The target was RcsB, a NarL-family two-component response regulator from Dyella.

Target sequence: MDERRGNPGRNTSRAAQGSATDEDSVMIRVIVADDHPVVLVGVRTVLERQGDIKVVGEASNGRELIELLKRQPCDVIITDFSMPDEAPDGRTIIAQRHSDGLPLMTLLGTRYADIPVIVLTMLNNVGVLRAIRETGMKGLAYKKSFITDLPQAVRAVKRGDLYVSPGLRERFERRGRVPAVVGTEDLSPCEMEVLRLYGLGKLTVTQIAERLHRSVKTVSTQKRNGMKKLGIQHDSGIGEFMEKLGFR

Starting minibinder sequence: MTIEELEEEADRVAKIIMAAVEDGEPITVEVINKLGKFDPEAVEKIKAIIRKSGGKPLSLEDELEVNKRLTNLYLDIQQEIDKLKAEQQ

Predicted starting complex, target first:
Amino acid sequence: MDERRGNPGRNTSRAAQGSATDEDSVMIRVIVADDHPVVLVGVRTVLERQGDIKVVGEASNGRELIELLKRQPCDVIITDFSMPDEAPDGRTIIAQRHSDGLPLMTLLGTRYADIPVIVLTMLNNVGVLRAIRETGMKGLAYKKSFITDLPQAVRAVKRGDLYVSPGLRERFERRGRVPAVVGTEDLSPCEMEVLRLYGLGKLTVTQIAERLHRSVKTVSTQKRNGMKKLGIQHDSGIGEFMEKLGFR
Amino acid sequence: MTIEELEEEADRVAKIIMAAVEDGEPITVEVINKLGKFDPEAVEKIKAIIRKSGGKPLSLEDELEVNKRLTNLYLDIQQEIDKLKAEQQ
């Protein structure tokens, strides 16, 4: 009859179960940023199904994310890499500084360094993935597999581990030289200069050749080699790539 | 349902979700008709939401609800797969 007040089964250990900590004290608190409402709903649905993860805030762009972080404590940040900010009153220069991409990742890694960041991305370009790695993020989740990957990623980064989605791991394990700096591994100064003038300066190869006092053949070769080193397949992508890497 | 059949159903659900997320493709009754072996009642509820639009694009609210229900359907299938795998071991 004496149910033992010591350590018998769970029926007599009510203190161990009835006085268990508040469920909020064991929950991983997550803030999610993505400019697609369907992604926000999907991510919330997946994470909150887990029982140990709670979405405590959502943002549609980097500006909203930063404002939210000032007032909402969290354990993990999940953010999309590309979140264009279309301000209702038009475009301002301030929106371009930290709205998305590597500038946002760098800000999170410096001003919110205590909070691990998972980047959720559709991109699998080697140069972008390497640049994201250099910002100090703790997780990289492939947006095409977020349903399966995000709970694992959240738990891994919460306990201090690095996480990379299986679909992206091969691109982080590419052989060759150690990456140089922020998405510009092995770029020569000449290649960087050509890519900046072409992608951001909107100059033709002929105009770049005139400006730099180089042959058209030399500039074309430098552009092509730089694109190969960054994993860019098409000329039309160079400008956006340079902007997402934080070059202006 | 076998584990293989459940995996095939889960794959179909995941493809529908990702097409909406990645490409912004509308979710139609025709697409949803490919589902239903695992949870016919959940599938009929999704179809009912889509049918209310009468062939017009879903409102944002209804689009979010359909995607939420599809995500839960996927997770329910995965839970059943996990249960069956545990019983085999």

Every structure and outcome here reflects a computational prediction of the interface, and none was measured in a lab.

Against the starting design, the variant with N67->Y and Y74->P lost heavily on predicted affinity. Binder N67 had rested on target V38, and binder Y74 on target I147, but the variant could not be placed reliably on the target. Proline probably disrupted helix 4, although the bulky tyrosine at 67 may also have contributed.

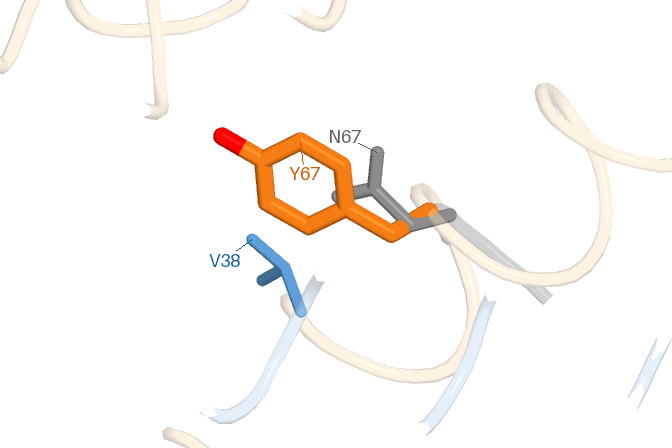
N67->Y beside target V38, with the old side chain in gray, the new one in orange and target residues in blue. In every panel, a dashed line is a polar contact in that particular model; a bond that most other predictions lack is treated as absent in the text.

Following M18->Y, predicted binding was enhanced, and this variant became the parent for further edits. In helix 1, methionine had lain against target K144 and F146. Tyrosine kept those contacts, extended to target S145 and I147, and hydrogen-bonded to the I147 backbone. Its ring and hydroxyl appeared to suit a loop offering both packing surface and exposed backbone. Binder L60 also gained contact with target P37.

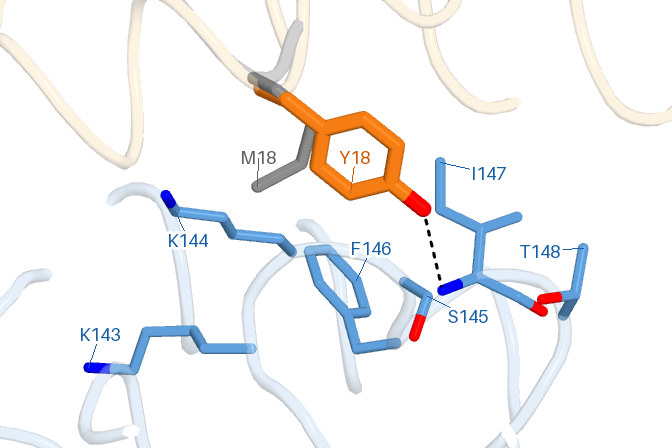
M18->Y with target residues K143 through T148.

Y18->M with Q79->L was a probable large impairment. Methionine gave up the backbone hydrogen bond and the contacts with target S145 and I147. Binder Q79 had hydrogen-bonded to target R49, which leucine only grazed. Each edit removed a polar interaction, so both may have contributed.

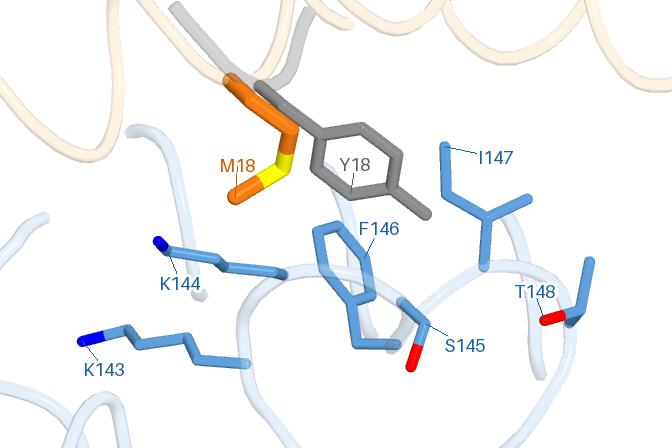
Y18->M with target residues K143 through T148.

With A19->G, V21->I, T71->V and N72->E, the complex was expected to form more readily, and all four edits were carried forward. Binder V21 had touched target V39 and K143, whereas isoleucine met V39 and F146, a plausible fit for a larger hydrophobic side chain. Binder position 71 stayed against target T45, and position 19 had no lasting contact before or after. Binder E72 only brushed target T45 and R49, losing asparagine's hydrogen bond to R49. No single edit could be credited.

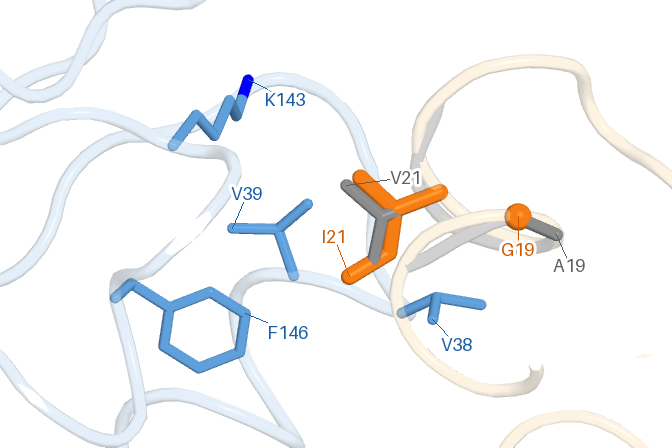
V21->I and A19->G with target V38, V39, K143 and F146.

Against the parent, the E63->L variant lost on predicted affinity. Both glutamate and leucine sat against target V38 from helix 4, so the contacts did not explain the loss.

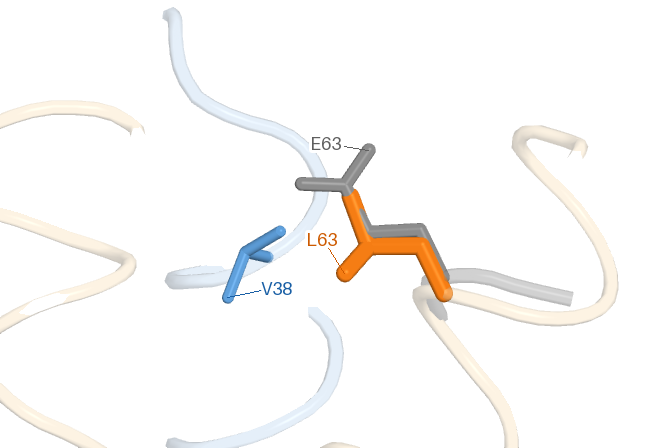
E63->L beside target V38.

Following L64->H, modelled binding was greatly reduced. Leucine in helix 4 had covered target P37, V38 and V41, while histidine no longer reached V38. Binder Y18 also lost a hydrogen bond that it made to the target F146 backbone in the parent. A polar ring seemed a poor match for this nonpolar patch.

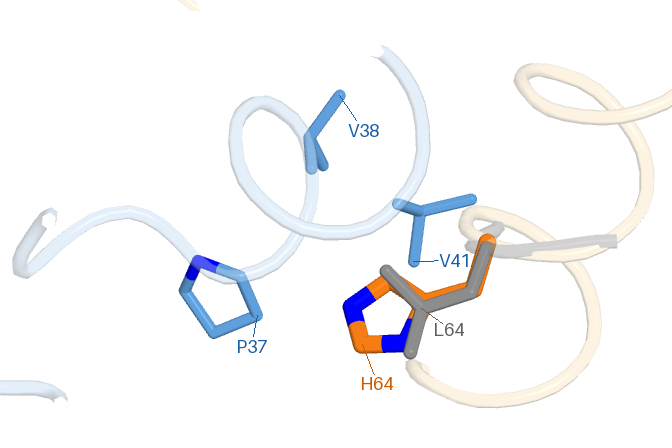
L64->H with target P37, V38 and V41.

Together, I21->L, K68->Q, L75->V and D76->F were a probable severe impairment. In the parent, binder I21 had contacted target V39 and F146, and binder K68 had touched target V41. Target R49 had lain against binder L75 and formed a salt bridge with binder D76. Phenylalanine could not supply that charge, but without a dependable model of the complex the cause remained open.

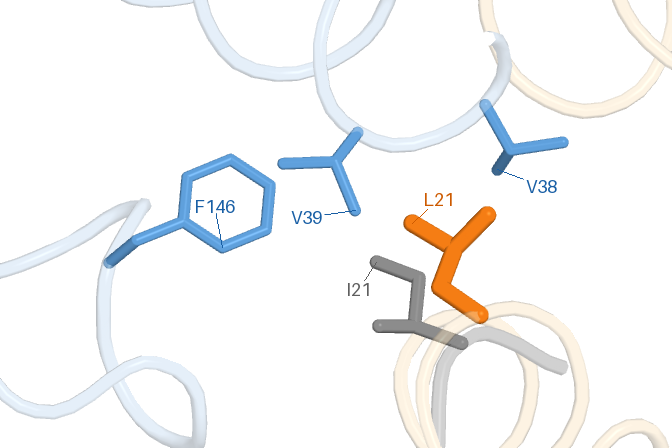
I21->L with target V38, V39 and F146, the variant overlaid on the parent's pose.

With I17->R and V71->D, the complex was predicted to form far less readily. Binder I17 had leaned on target I147, and binder V71 on target T45. No convincing bound arrangement emerged. Both edits put a charge where a nonpolar side chain had packed, and burying either would probably be costly.

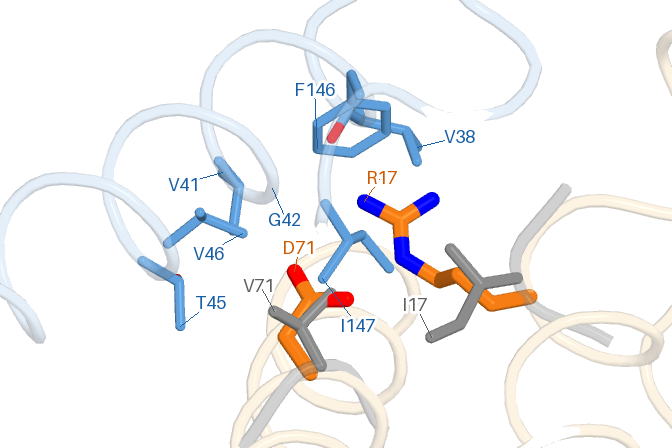
V71->D and I17->R overlaid on the parent's pose, with target residues including T45, V46, F146 and I147.

The variant with Y18->R, L60->A, E63->G and D76->E fell far behind the parent on predicted affinity. Its position on the target was uncertain. The edits removed the tyrosine that had gripped target K144 through I147, shortened side chains beside target P37 and V38, and lengthened the acid paired with target R49. Glycine may also have loosened helix 4, but these effects could not be separated.

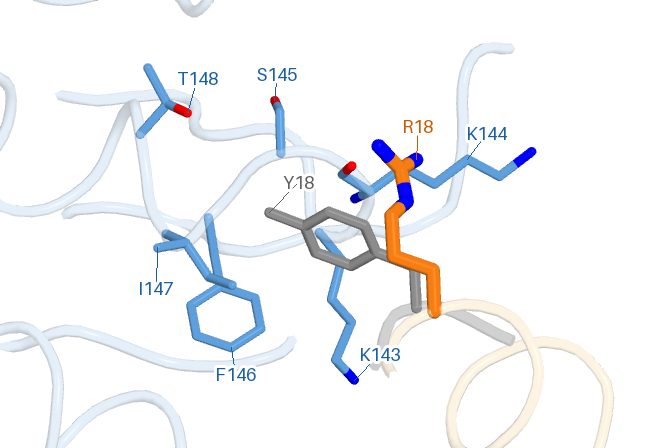
Y18->R overlaid on the parent's pose, with target K143 through T148.

Following I21->L, E72->Q, Y74->I and L75->K, computed binding was sharply reduced. Binder I21 had met target V39 and F146, binder Y74 had met target I147, and binder E72 and L75 had lain by target R49. The new contacts could not be established. Lysine might have been repelled by that arginine, while the altered shapes at 21 and 74 might have spoiled the packing.

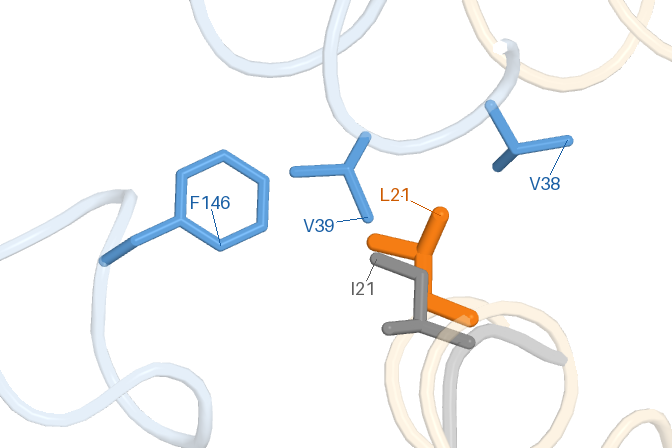
I21->L superimposed on the parent's pose beside target V38, V39 and F146.

L64->R was a probable impairment. Arginine retained contact with target P37 and V41 and added a salt bridge to target E58. Like histidine, however, it lost target V38, and the hydrogen bond from binder Y18 to the target F146 backbone disappeared. The salt bridge may explain why the penalty was milder than with histidine, but leucine still seemed the better fit.

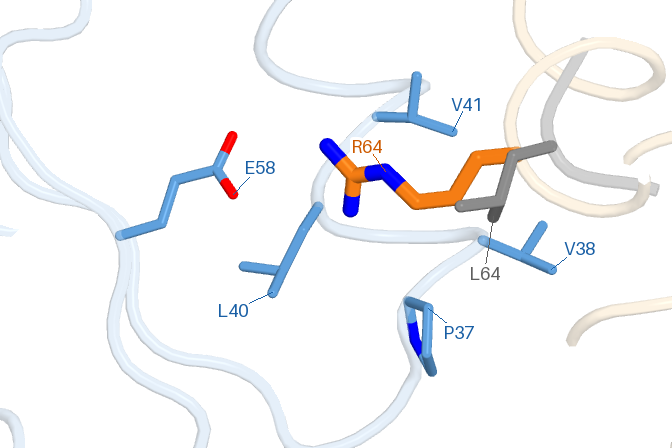
L64->R with target P37, V38, L40, V41 and E58.

With E22->L and D76->F, the complex was expected to form much less readily. Binder E22 had formed a salt bridge with target K144, as had binder D76 with target R49. Leucine still touched target M122 and K144 and added K143, while phenylalanine lay against target R49. Nonpolar contact apparently could not replace charge pairing, though the share of each edit was unknown.

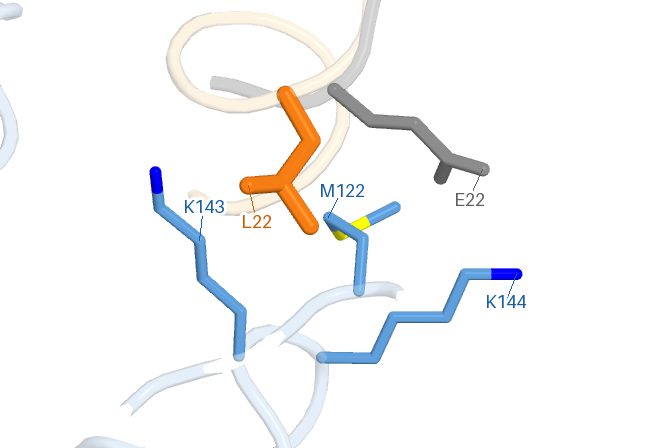
E22->L with target M122, K143 and K144.

Against the parent, the variant with D23->T and N67->M won on predicted affinity and became the new parent. Binder position 23 made no persistent target contact in either form. Methionine at 67 rested on target V38, as asparagine had, and plausibly gave it a more hydrophobic partner, although that edit was not tested alone. The gain came even as binder E63 and K68 eased away from target V38 and V41, respectively.

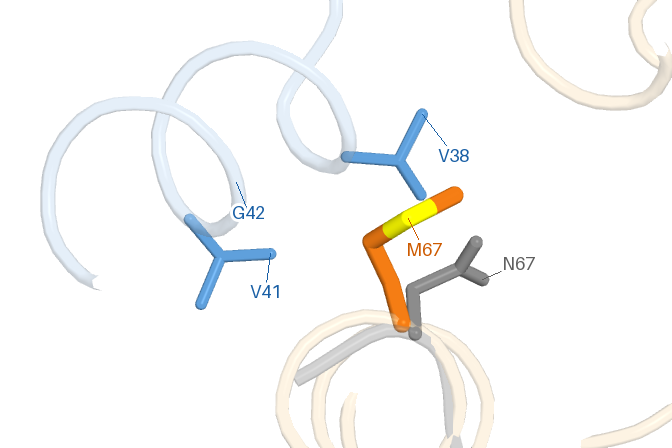
N67->M with target V38, V41 and G42.

Following I17->F, L60->Q, Y74->P and L75->R, predicted binding was greatly reduced. Binder I17, Y74 and L75 had gathered around target I147, and binder L60 had covered target P37. The variant had no trustworthy placement. A proline within helix 4 and an arginine next to target R49 were both plausible causes, as was the broader change in hydrophobic packing.

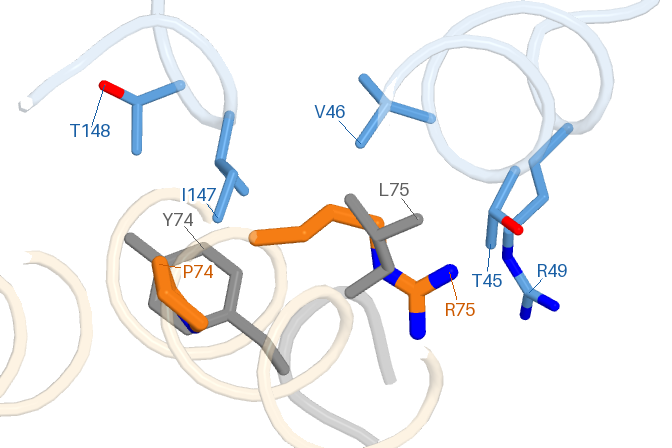
L75->R and Y74->P overlaid on the parent's pose, with target T45, V46, R49, I147 and T148.

The combination of E9->I, I21->M, V71->T and I77->L was a probable impairment. Binder positions 9 and 77 had no stable target contacts, and position 71 remained on target T45. Methionine at 21 kept target V39 and F146 and added V38, while binder E63 and L75 picked up target V38 and T45, respectively. Binder Y18, however, lost its hydrogen bond to the target F146 backbone, which may have outweighed the added contacts.

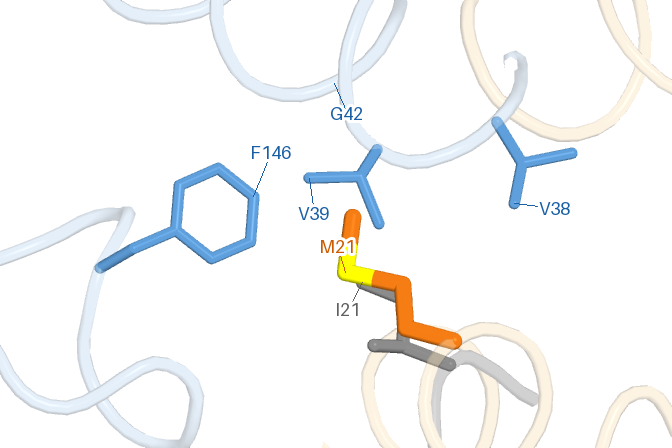
I21->M with target V38, V39, G42 and F146.

With Y18->M alone, the complex was predicted to form less readily. Tyrosine had spanned target K143 through I147 and hydrogen-bonded to the backbone of F146 and I147. Methionine reached only target K144 and F146 and made neither bond. The loss was smaller than when Q79->L accompanied this edit, suggesting that binder Q79 also mattered, although the parents differed.

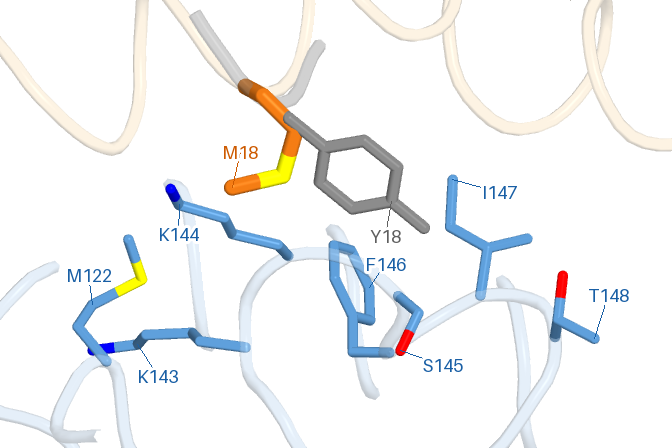
Y18->M with target M122 and K143 through T148.

Against the parent, the variant with L60->I, K68->L, E72->R and D76->E lost heavily on modelled affinity. Binder L60 had sat on target P37, while binder K68 and E72 had only skimmed the target helix bearing V41, T45 and R49. No reliable complex was obtained. Arginine at 72 may have repelled target R49, and the longer acid at 76 may have misaligned the salt bridge to it.

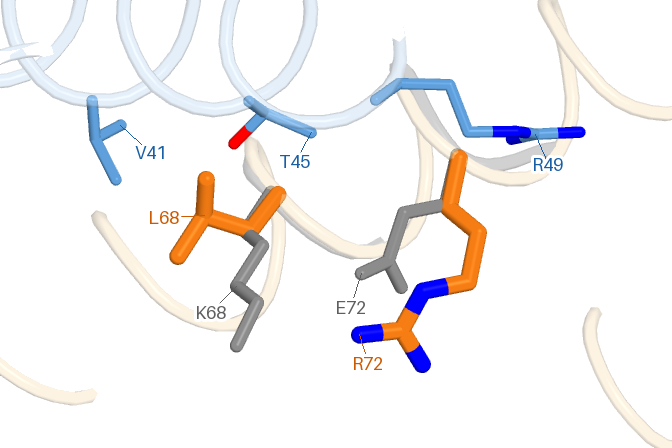
K68->L and E72->R overlaid on the parent's pose, with target V41, T45 and R49.

Following Y18->R, L64->V, Y74->F and D76->P, expected binding was much reduced. Binder Y18 had held target K143 through I147, binder L64 had covered target P37, V38 and V41, and binder Y74 had met target I147 and T148. How the variant would sit was unresolved. Any of those contacts could have suffered, and proline both removed the acid paired with target R49 and probably distorted helix 4.

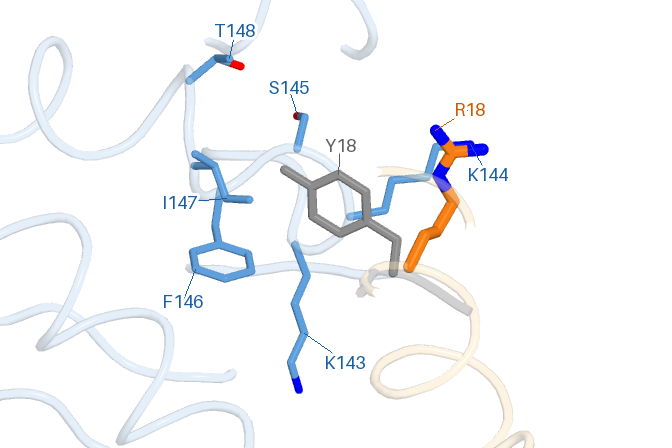
Y18->R with target residues K143 through T148.

The best design carried M18->Y, A19->G, V21->I, D23->T, N67->M, T71->V and N72->E. It was predicted to bind far better than the starting design, and its interface was modelled with confidence.

Final sequence: MTIEELEEEADRVAKIIYGAIETGEPITVEVINKLGKFDPEAVEKIKAIIRKSGGKPLSLEDELEVMKRLVELYLDIQQEIDKLKAEQQ

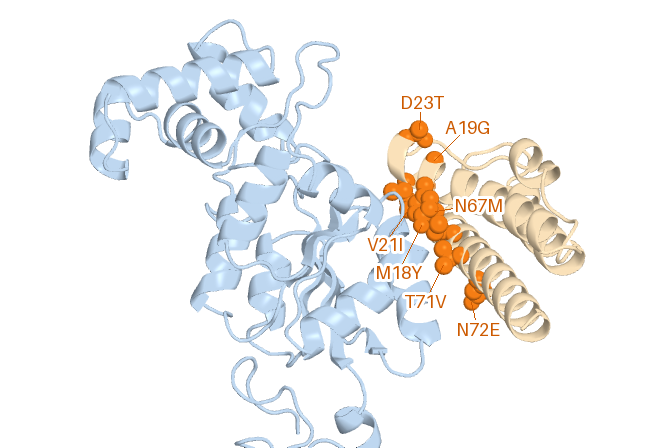
The whole final complex, with the target in pale blue, the binder in pale orange and side chains that differ from the start as orange spheres.

The predictions favored a binder that presented hydrophobic side chains from helices 1 and 4, flanked by acids facing the target's basic residues. On helix 1, the clearest preference was tyrosine at 18, lying along target K143 through I147 and hydrogen-bonding to the backbone. It was supported by isoleucine at 17 against target I147, isoleucine at 21 against target V39 and F146, and glutamate at 22 paired with target K144.

On helix 4, single edits supported leucine at 64 for target P37, V38 and V41, and glutamate over leucine at 63. The favored design also placed binder L60, M67 and V71 on target P37, V38 and T45, respectively, and binder Y74 and L75 around target I147. Target R49 was met by aspartate at 76 and glutamine at 79. Apart from positions 18, 63 and 64, these preferences rested on combined edits and were less certain.

The predictions argued against polar or charged replacements in the hydrophobic patches, nonpolar replacements for the salt-bridging acids, positive charge near target R49, and proline in helix 4. Added contacts were no predicted advantage when they came with the loss of a backbone hydrogen bond from binder Y18.